Maturing an antibody Fv against an archaeal transcriptional repressor: notes on the interface, swap by swap

The target is a transcriptional repressor from Methanomassiliicoccales, and the binder is an antibody Fv. The site is a chemical patchwork. Greasy Trp8, Val16 and Tyr20 lie among the positive charges of Arg7, Lys10 and Lys13. Nearby, Ala56, Glu57, Gly58 and Leu59 offer backbone, one acid and a little grease, and a loop of Arg73, His74 and Pro75 forms another edge. A binder has to cover the grease without stranding the charges.

Target sequence: MNGKATRWTKQLKVIVDTIYESTNPMTADEVYHHAKEKLPNISLGTVYRNLNKLLAEGLISETNNNGVSLFFRHPFPNSTFECSRCHRLTSIPLDLNVLEMSRKIGMKIEKYSLHVVGTCKECESKCT

Starting VH and VL sequences: VH: QVQLVQSGAELKKPGSSVKVSCKASGYIFLGYMMNWVKQAPGQGLEWIGRINPSQGKTHYNQDFKDKATLTVDKSTNTAYMELSSLRSEDTAVYYCARLNIFYLPDWGQGTLVTVSS VL: DIQMTQSPSTLSASVGDRVTITCKASENIDEFLSWYQQKPGKAPKLLIYGADTLQTGVPSRFSGSGSGTDFTLTISSLQPDDFATYYCGQNVEVPLTFGQGTKVEVK

The predicted pose of the binder on its target:
Amino acid sequence: MNGKATRWTKQLKVIVDTIYESTNPMTADEVYHHAKEKLPNISLGTVYRNLNKLLAEGLISETNNNGVSLFFRHPFPNSTFECSRCHRLTSIPLDLNVLEMSRKIGMKIEKYSLHVVGTCKECESKCT
Amino acid sequence: QVQLVQSGAELKKPGSSVKVSCKASGYIFLGYMMNWVKQAPGQGLEWIGRINPSQGKTHYNQDFKDKATLTVDKSTNTAYMELSSLRSEDTAVYYCARLNIFYLPDWGQGTLVTVSS
Amino acid sequence: DIQMTQSPSTLSASVGDRVTITCKASENIDEFLSWYQQKPGKAPKLLIYGADTLQTGVPSRFSGSGSGTDFTLTISSLQPDDFATYYCGQNVEVPLTFGQGTKVEVK
Repeated sequence: MNGKATRWTKQLKVIVDTIYESTNPMTADEVYHHAKEKLPNISLGTVYRNLNKLLAEGLISETNNNGVSLFFRHPFPNSTFECSRCHRLTSIPLDLNVLEMSRKIGMKIEKYSLHVVGTCKECESKCT
Repeated sequence: QVQLVQSGAELKKPGSSVKVSCKASGYIFLGYMMNWVKQAPGQGLEWIGRINPSQGKTHYNQDFKDKATLTVDKSTNTAYMELSSLRSEDTAVYYCARLNIFYLPDWGQGTLVTVSS
Repeated sequence: DIQMTQSPSTLSASVGDRVTITCKASENIDEFLSWYQQKPGKAPKLLIYGADTLQTGVPSRFSGSGSGTDFTLTISSLQPDDFATYYCGQNVEVPLTFGQGTKVEVK
């Protein structure tokens, strides 16, 4: 299927770079605040329009986690921490030895995922 | 290190087809679009199209939309370009190239396709 | 479609010369311009992206400038390894397009 390609702009580049440089999936508000450091006059509406363009091109992905939209570079992180309060996701830096595990079980492991749930530092401080 | 290793040279007759492969390693295959570029003998570079390997979305140069078909095999990190109804003007070196947002930092070694009767 | 025009088509130069190649886009492409080097029988090699950003591993004698429609690649002191064909290319929109090339050859 031959879809309509997006023309690049400085705003679009700043937004994609912000997402690509992050190790964690980001909310639109997080993208907006990081983008404002380079583009002080950017609006949140412009951020949403550009996120939608990047989604349509398949250059980023979106997950909706309990009503919270998070944007990330495909593929989705294998290991994540979810905050049960704000539903943000944090990538866990896990170096799993898949080859050794495959040998131990005698079966080829093609992929894995780890999902842990708790309360993030930000939400924890608000409760205390 | 990024490597793009293409299949070997092809000698084809007019009217036949050819499928060129590009095996990727050293980067996250699904995170970057793969581009294909034609270079006819003694000529410049001509963009054929690109494919997003994660979802399969393609963009074609209008000049190649009836000539080239781009596919991927996610399980082997390999991109393919098939050229149909080969003619003498399809004789060229064909490159695969990894797209990093708005530039092409890594190129395959090229595949010579020769079409002669 | 965005047309990319390089000048000159062929350039004769000696080792040590300052070499300047220009690239003109048929419409505004902001900074979304790349420069590639190609030697006979080899794949193109990225030198510069974003008009002025040097790719990792490219010697500092290469530099790029420009924005909008007019761009320049400069080799400050030509080396024997720099005799090659140079292409500019835009990726601001599909179809991606390249200049016709500039062959830098020994004088």

Numbering is sequential along each chain. Structures and outcomes alike are computed: each verdict condenses how a structure prediction model saw the interface, and nothing here was measured at the bench.

In the starting model, VH covered the 56–59 stretch and the 73–75 loop, while its Ile101 and Phe102 reached the helix carrying Lys13, Val16 and Tyr20. VL handled Arg7 and Trp8, with Glu27 and Glu93 both salt-bridged to Arg7. Each mutant below is compared with the running best at that point.

1. Relative to the running best, asparagine in place of Val92 of VL was predicted to weaken the association with the target. Val92 had rested on the target's Arg7 and Trp8 and shared a backbone-to-backbone hydrogen bond with Trp8. Asn92 kept that bond and added side-chain hydrogen bonds to Arg7 and to the Trp8 backbone, but no longer lay against the Trp8 side of the site. The likely reason is that a polar amide suits a spot beside tryptophan less well than a greasy side chain. The running best stayed as it was.

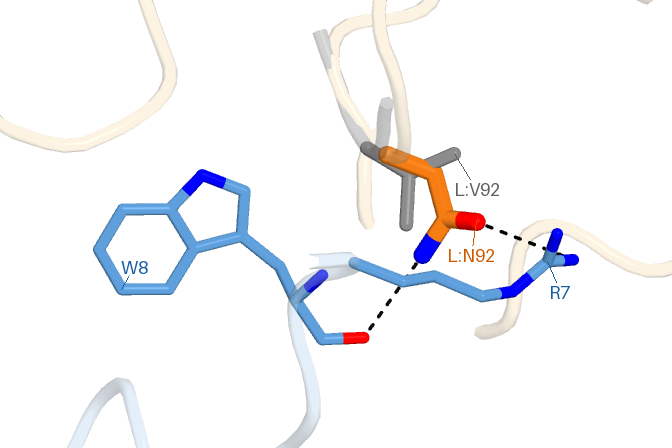
Close-up of asparagine in place of Val92 of VL, with the old side chain in gray, the new one in orange and the target's Arg7 and Trp8 in blue. The close-ups each come from a single predicted structure, whose polar contacts are dashed; some don't hold up in repeat predictions, and the text doesn't count them.

2. For the log, isoleucine in place of Gln55 and tryptophan in place of Phe102, both in VH: binder likely tighter than the running best. Residue 55 made only marginal contact with the target's Glu57 and Gly58 before and after. Phe102 had covered Lys13, and Trp102 covered both Lys13 and Trp8. The extra aromatic surface over Trp8 may have helped, but the swaps were not separated. Both were carried forward.

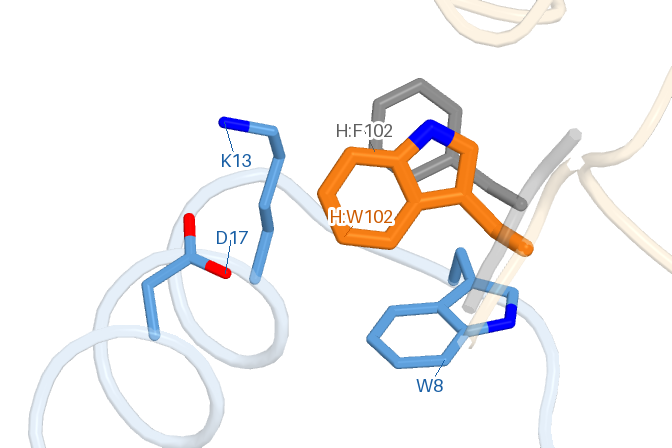
Close-up of tryptophan in place of Phe102 of VH, with the target's Trp8, Lys13 and Asp17.

3. Affinity following glutamate in place of Tyr32 of VH and tyrosine in place of Phe32 of VL, with the running best as reference, was predicted to decrease. The VH swap exchanged a hydrogen bond to the target's Arg73 for a salt bridge. In VL, Phe32 had lain across Trp8, Thr9 and Lys13, whereas Tyr32 kept only Lys13. VH His59 also lost its contact with Gly3. The lost cover over Trp8 could explain the result, though neither swap was tested alone. Neither was kept.

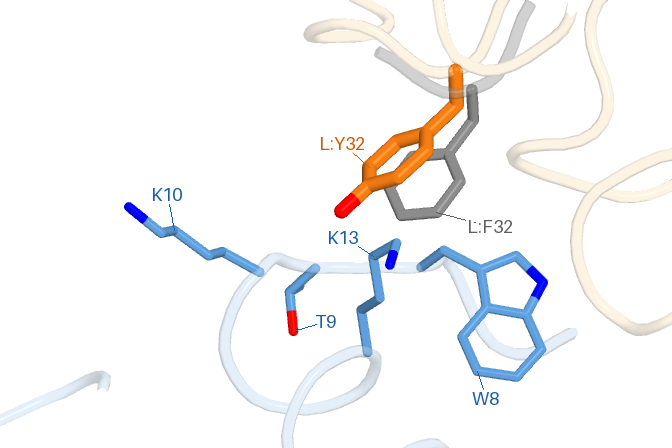
Close-up of tyrosine in place of Phe32 of VL, with the target's Trp8, Thr9, Lys10 and Lys13.

4. The mutant with asparagine in place of Thr58 of VH and leucine in place of Phe32 of VL should, by prediction, bind the target less tightly than the running best. Asn58 grazed the target's Met1 and Asn2 where Thr58 had grazed Gly3. Leu32 held Trp8 and Lys13 but let go of Thr9. Trp102 of VH gained Val16 and Asp17, and VL Glu31 gained a salt bridge to Lys10, yet VH Lys57 lost its hydrogen bond to the Ala56 backbone and VL Val92 came off Trp8. Losing an aromatic ring at VL 32 is a plausible cost, but the pair leaves it unproven. The running best was unchanged.

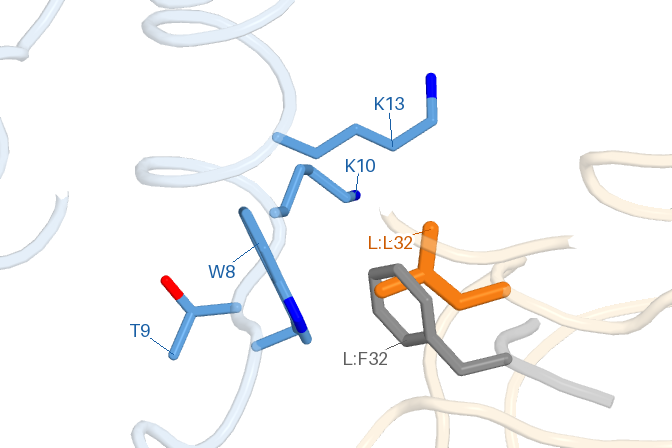
Close-up of leucine in place of Phe32 of VL, with the target's Trp8, Thr9, Lys10 and Lys13.

5. Relative to the running best, valine in place of Ile101 of VH together with leucine in place of Phe32 of VL was predicted to weaken the association with the target. Val101 still met the target's Trp8 and Val16 but gave up Tyr20, and Leu32 again gave up Thr9. Lys57 of VH lost the Ala56 backbone, and Val92 of VL lost Trp8, as in the previous mutant. Both swaps trimmed greasy surface, which may be the cause, but this mutant alone could not say which mattered. Neither went forward.

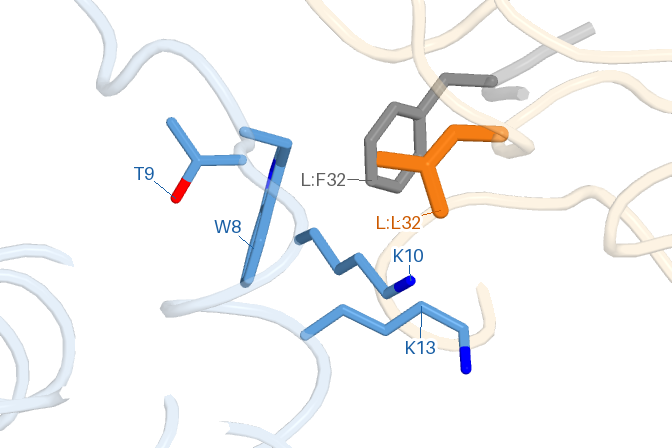
Close-up of leucine in place of Phe32 of VL, with the target's Trp8, Thr9, Lys10 and Lys13.

6. For the log, tyrosine in place of Ile29 and leucine in place of Asn91, both in VL: binder likely much looser than the running best. Ile29 had only brushed the target's Arg7, and Asn91 had only brushed Trp8. The model could not place the mutant reliably, so there are no new contacts to compare and the contacts do not explain the drop. Since neither residue touched much, both may matter more to the shape of the VL loops than to the target directly. The running best stood.

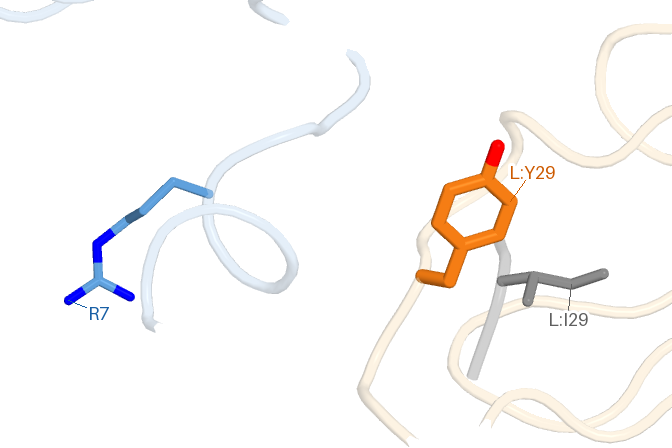
Close-up of tyrosine in place of Ile29 of VL, with the target's Arg7.

7. Affinity following lysine in place of Met33 of VH and threonine in place of Val92 of VL, with the running best as reference, was predicted to be maintained. Met33 had sat on the target's Leu59, while Lys33 formed a salt bridge with Glu57 and a hydrogen bond to its backbone. Thr92 kept the backbone pairing with Trp8 but lost the packing on Arg7 and Trp8. VH Ser54 also lost His74. The new charge pairing may have offset the lost packing. With no gain predicted, neither swap was adopted.

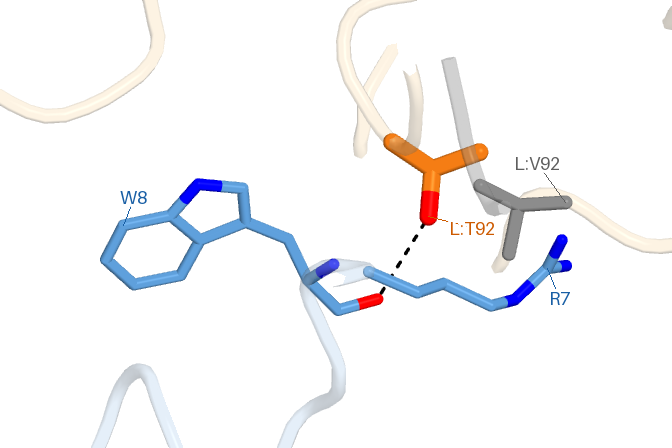
Close-up of threonine in place of Val92 of VL, with the target's Arg7 and Trp8.

8. The mutant with valine in place of Ile101 of VH, tested alone, should by prediction bind the target about as well as the running best. Val101 lost the target's Val16 but kept Trp8 and Tyr20, and VH His59 lost Gly3. Valine is smaller but still greasy and branched, which probably suited this pocket nearly as well. This also casts suspicion for mutant 5 on the leucine at VL 32. The running best kept Ile101.

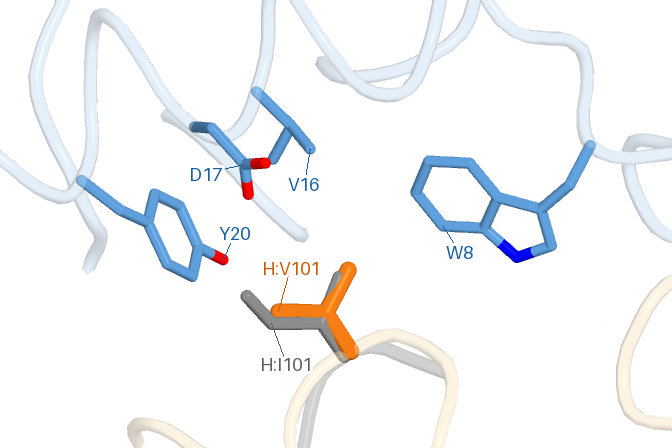
Close-up of valine in place of Ile101 of VH, with the target's Trp8, Val16, Asp17 and Tyr20.

9. Relative to the running best, phenylalanine in place of Asn52 of VH plus serine in place of Glu93 of VL was predicted to weaken the association with the target. Asn52 had hydrogen-bonded to the backbone of the target's Glu57 and Gly58; Phe52 covered Gly58, Leu59 and His74 instead. Ser93 lost the salt bridge to Arg7 and hardly met it at all. Giving up polar and charged partners probably outweighed the new grease, though the two losses cannot be told apart. Both swaps were dropped.

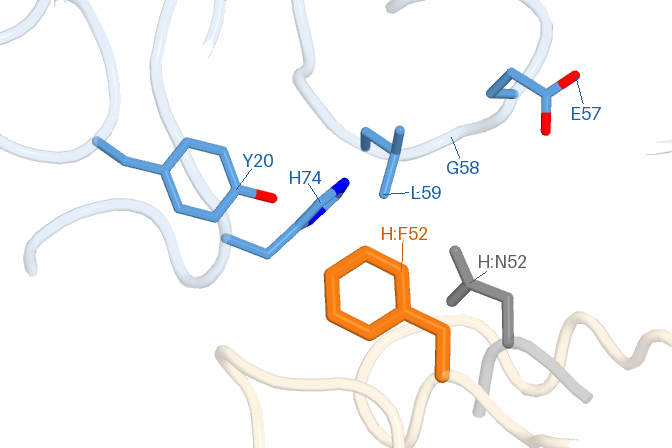
Close-up of phenylalanine in place of Asn52 of VH, with the target's Tyr20, Glu57, Gly58, Leu59 and His74.

10. For the log, leucine in place of Ser54 of VH: binder likely tighter than the running best. Ser54 had touched the target's His74 and hydrogen-bonded to it. Leu54 lost the bond but still covered His74, while neighboring Ile55 settled on Gly58 and Tyr32 on Arg73. This was a single swap, so the predicted gain belongs to it, most likely through added greasy surface. Leu54 joined the running best.

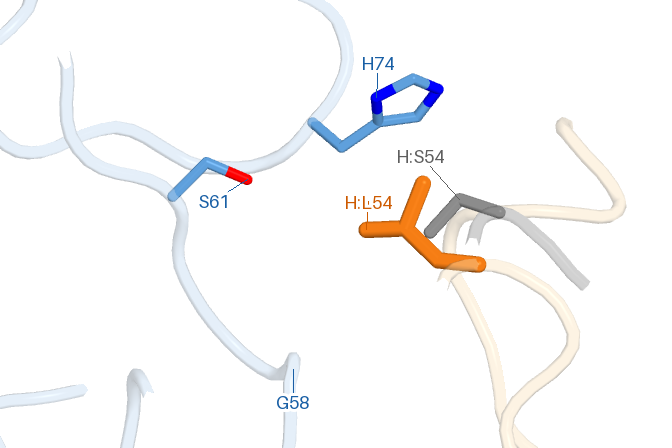
Close-up of leucine in place of Ser54 of VH, with the target's Gly58, Ser61 and His74.

11. Affinity following arginine in place of Leu30 of VH and aspartate in place of Glu93 of VL, with the running best as reference, was predicted to be maintained. Leu30 had rested on the target's His74, which Arg30 scarcely met. Asp93 kept both the contact and the salt bridge with Arg7. Preserving the negative charge at VL 93 probably helped hold the level. Neither swap was carried forward.

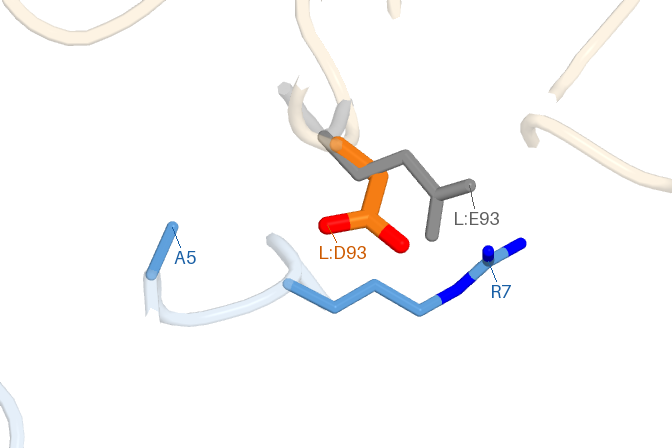
Close-up of aspartate in place of Glu93 of VL, with the target's Ala5 and Arg7.

12. The mutant with leucine in place of Val92 of VL should, by prediction, bind the target about as well as the running best. Leu92 repeated everything Val92 did: cover over the target's Arg7 and Trp8, and the backbone pairing with Trp8. VH His59 gained a hydrogen bond to Glu57. One greasy side chain had replaced another, which fits the level result. Val92 stayed.

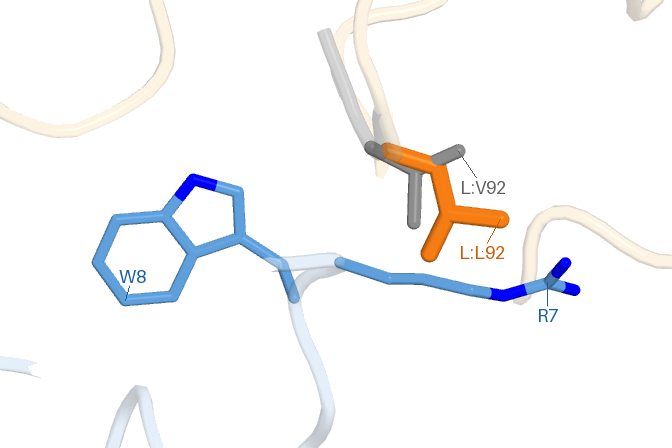
Close-up of leucine in place of Val92 of VL, with the target's Arg7 and Trp8.

13. Relative to the running best, aspartate in place of Asn52 of VH along with aspartate in place of Ile29 of VL was predicted to weaken the association with the target severely. Asn52 had bonded to the backbone of the target's Glu57 and Gly58, and Ile29 had only skimmed Arg7. No trustworthy placement came out, so the new contacts are unknown. A negative charge near Glu57 may have been unwelcome, but the VL swap could equally be to blame. The running best was untouched.

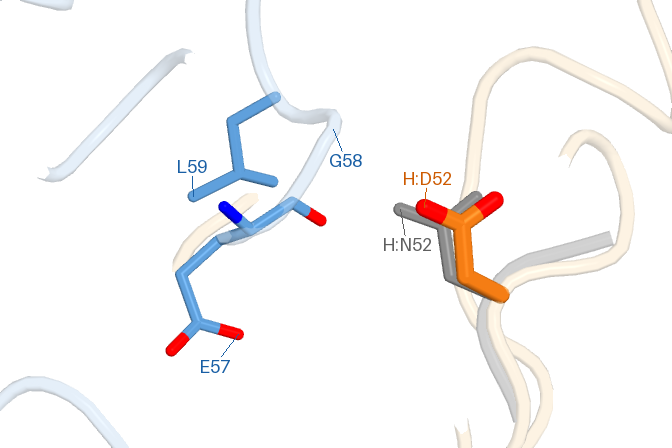
Close-up of aspartate in place of Asn52 of VH, with the mutant laid onto the earlier design's pose and the target's Glu57, Gly58 and Leu59.

14. For the log, threonine in place of Asn52 and leucine in place of Ile55, both in VH: binder likely looser than the running best. Thr52 touched the target's Gly58 but lost the hydrogen bonds to the Glu57 and Gly58 backbone. Leu55 still covered Gly58, as Ile55 had. VH Lys57 lost its salt bridge to Glu57. The missing polar contacts are the likeliest cause, although the pair was not split. Neither swap was kept.

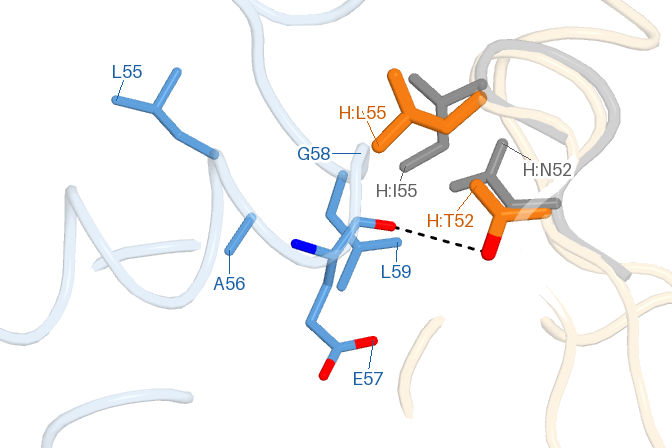
Close-up of threonine in place of Asn52 and leucine in place of Ile55 of VH, with the target's Leu55, Ala56, Glu57, Gly58 and Leu59.

15. Affinity following asparagine in place of Ile55 of VH and threonine in place of Val92 of VL, with the running best as reference, was predicted to decrease. Asn55 had only slight contact with the target's Ala56, Glu57 and Gly58, where Ile55 had covered Gly58. Thr92 kept the backbone pairing with Trp8 but not the packing on Arg7 and Trp8. VH Lys57 again lost Glu57. Both swaps put polar groups where grease had been, a likely but shared cause. The running best remained.

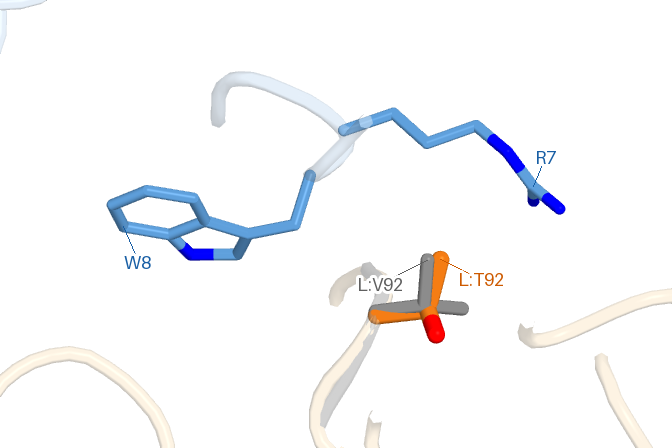
Close-up of threonine in place of Val92 of VL, with the target's Arg7 and Trp8.

16. The mutant with isoleucine in place of Leu30 of VH and threonine in place of Phe32 of VL should, by prediction, bind the target less tightly than the running best. Ile30 held the target's His74 just as Leu30 had. Thr32 gained a hydrogen bond to Lys13 but gave up Trp8 and Thr9, while VL Asp30 lost Lys10 and Val92 lost Trp8. The small, polar threonine probably left Trp8 poorly covered, though the VH swap was not ruled out. Neither was adopted.

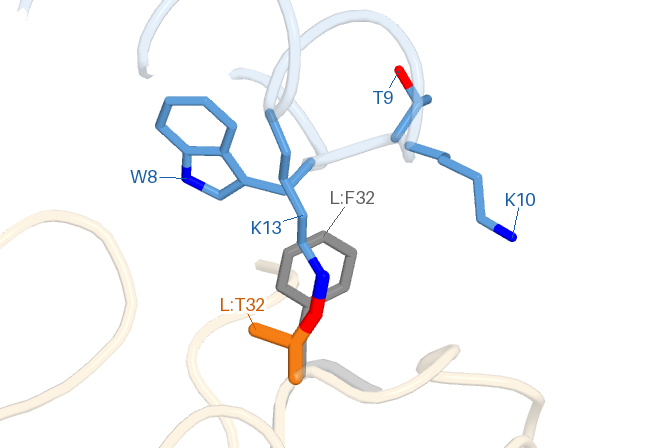
Close-up of threonine in place of Phe32 of VL, with the target's Trp8, Thr9, Lys10 and Lys13.

17. Relative to the running best, valine in place of Ile101 with valine in place of Trp102, both in VH, was predicted to strengthen the association with the target. Val101 kept the target's Trp8 and Tyr20 and took up Lys13, which Trp102 had covered; Val102 stayed on Trp8. The VH Gly31 backbone also gained a hydrogen bond to Arg73. Two compact greasy side chains may share this space better than a bulky pair. Val101 alone had been level in an earlier background, so Val102 or the combination may matter, but Val102 was never tested alone. Both swaps were carried forward.

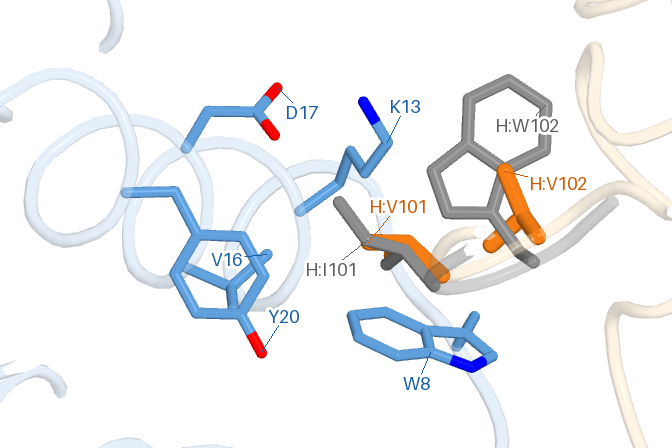
Close-up of valine in place of Ile101 and valine in place of Trp102 of VH, with the target's Trp8, Lys13, Val16, Asp17 and Tyr20.

That last mutant was the overall best, predicted to bind far more tightly than the starting design. It differs from the start at four VH positions: Leu54, Ile55, Val101 and Val102.

Final VH and VL sequences: VH: QVQLVQSGAELKKPGSSVKVSCKASGYIFLGYMMNWVKQAPGQGLEWIGRINPLIGKTHYNQDFKDKATLTVDKSTNTAYMELSSLRSEDTAVYYCARLNVVYLPDWGQGTLVTVSS VL: DIQMTQSPSTLSASVGDRVTITCKASENIDEFLSWYQQKPGKAPKLLIYGADTLQTGVPSRFSGSGSGTDFTLTISSLQPDDFATYYCGQNVEVPLTFGQGTKVEVK

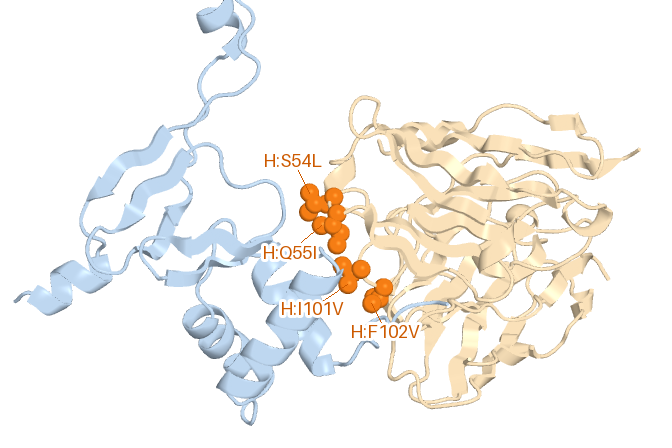
The whole final complex, with the target in pale blue, the binder in pale orange and the side chains that differ from the start as orange spheres.

What does this target want from a binder? The predictions favored greasy cover over the target's Trp8. VH 101 and 102 did well as a pair of valines, and VL 92 worked as valine or leucine. Asparagine there was predicted to be worse on its own, and threonine gave mixed results in company. At VL 32, phenylalanine was the safest choice: tyrosine, leucine and threonine all came with predicted losses, though always beside another swap.

Around the target's Arg7, an acid at VL 93 looks worth keeping. Aspartate held its salt bridge in a level mutant, while serine lost it in a weaker one. VL Glu27 made a salt bridge to Arg7 too, but was never varied.

On the other edge, leucine at VH 54 is the clearest single lesson, covering the target's His74. Isoleucine at VH 55 arrived with a predicted gain, but a shared one. Asn52 of VH should stay for its hydrogen bonds to the Glu57 and Gly58 backbone, since phenylalanine, threonine and aspartate all appeared in weaker mutants, again never alone. Finally, VL Ile29 is best left alone: both mutants that changed it were predicted to be much weaker, even though it scarcely touched the target.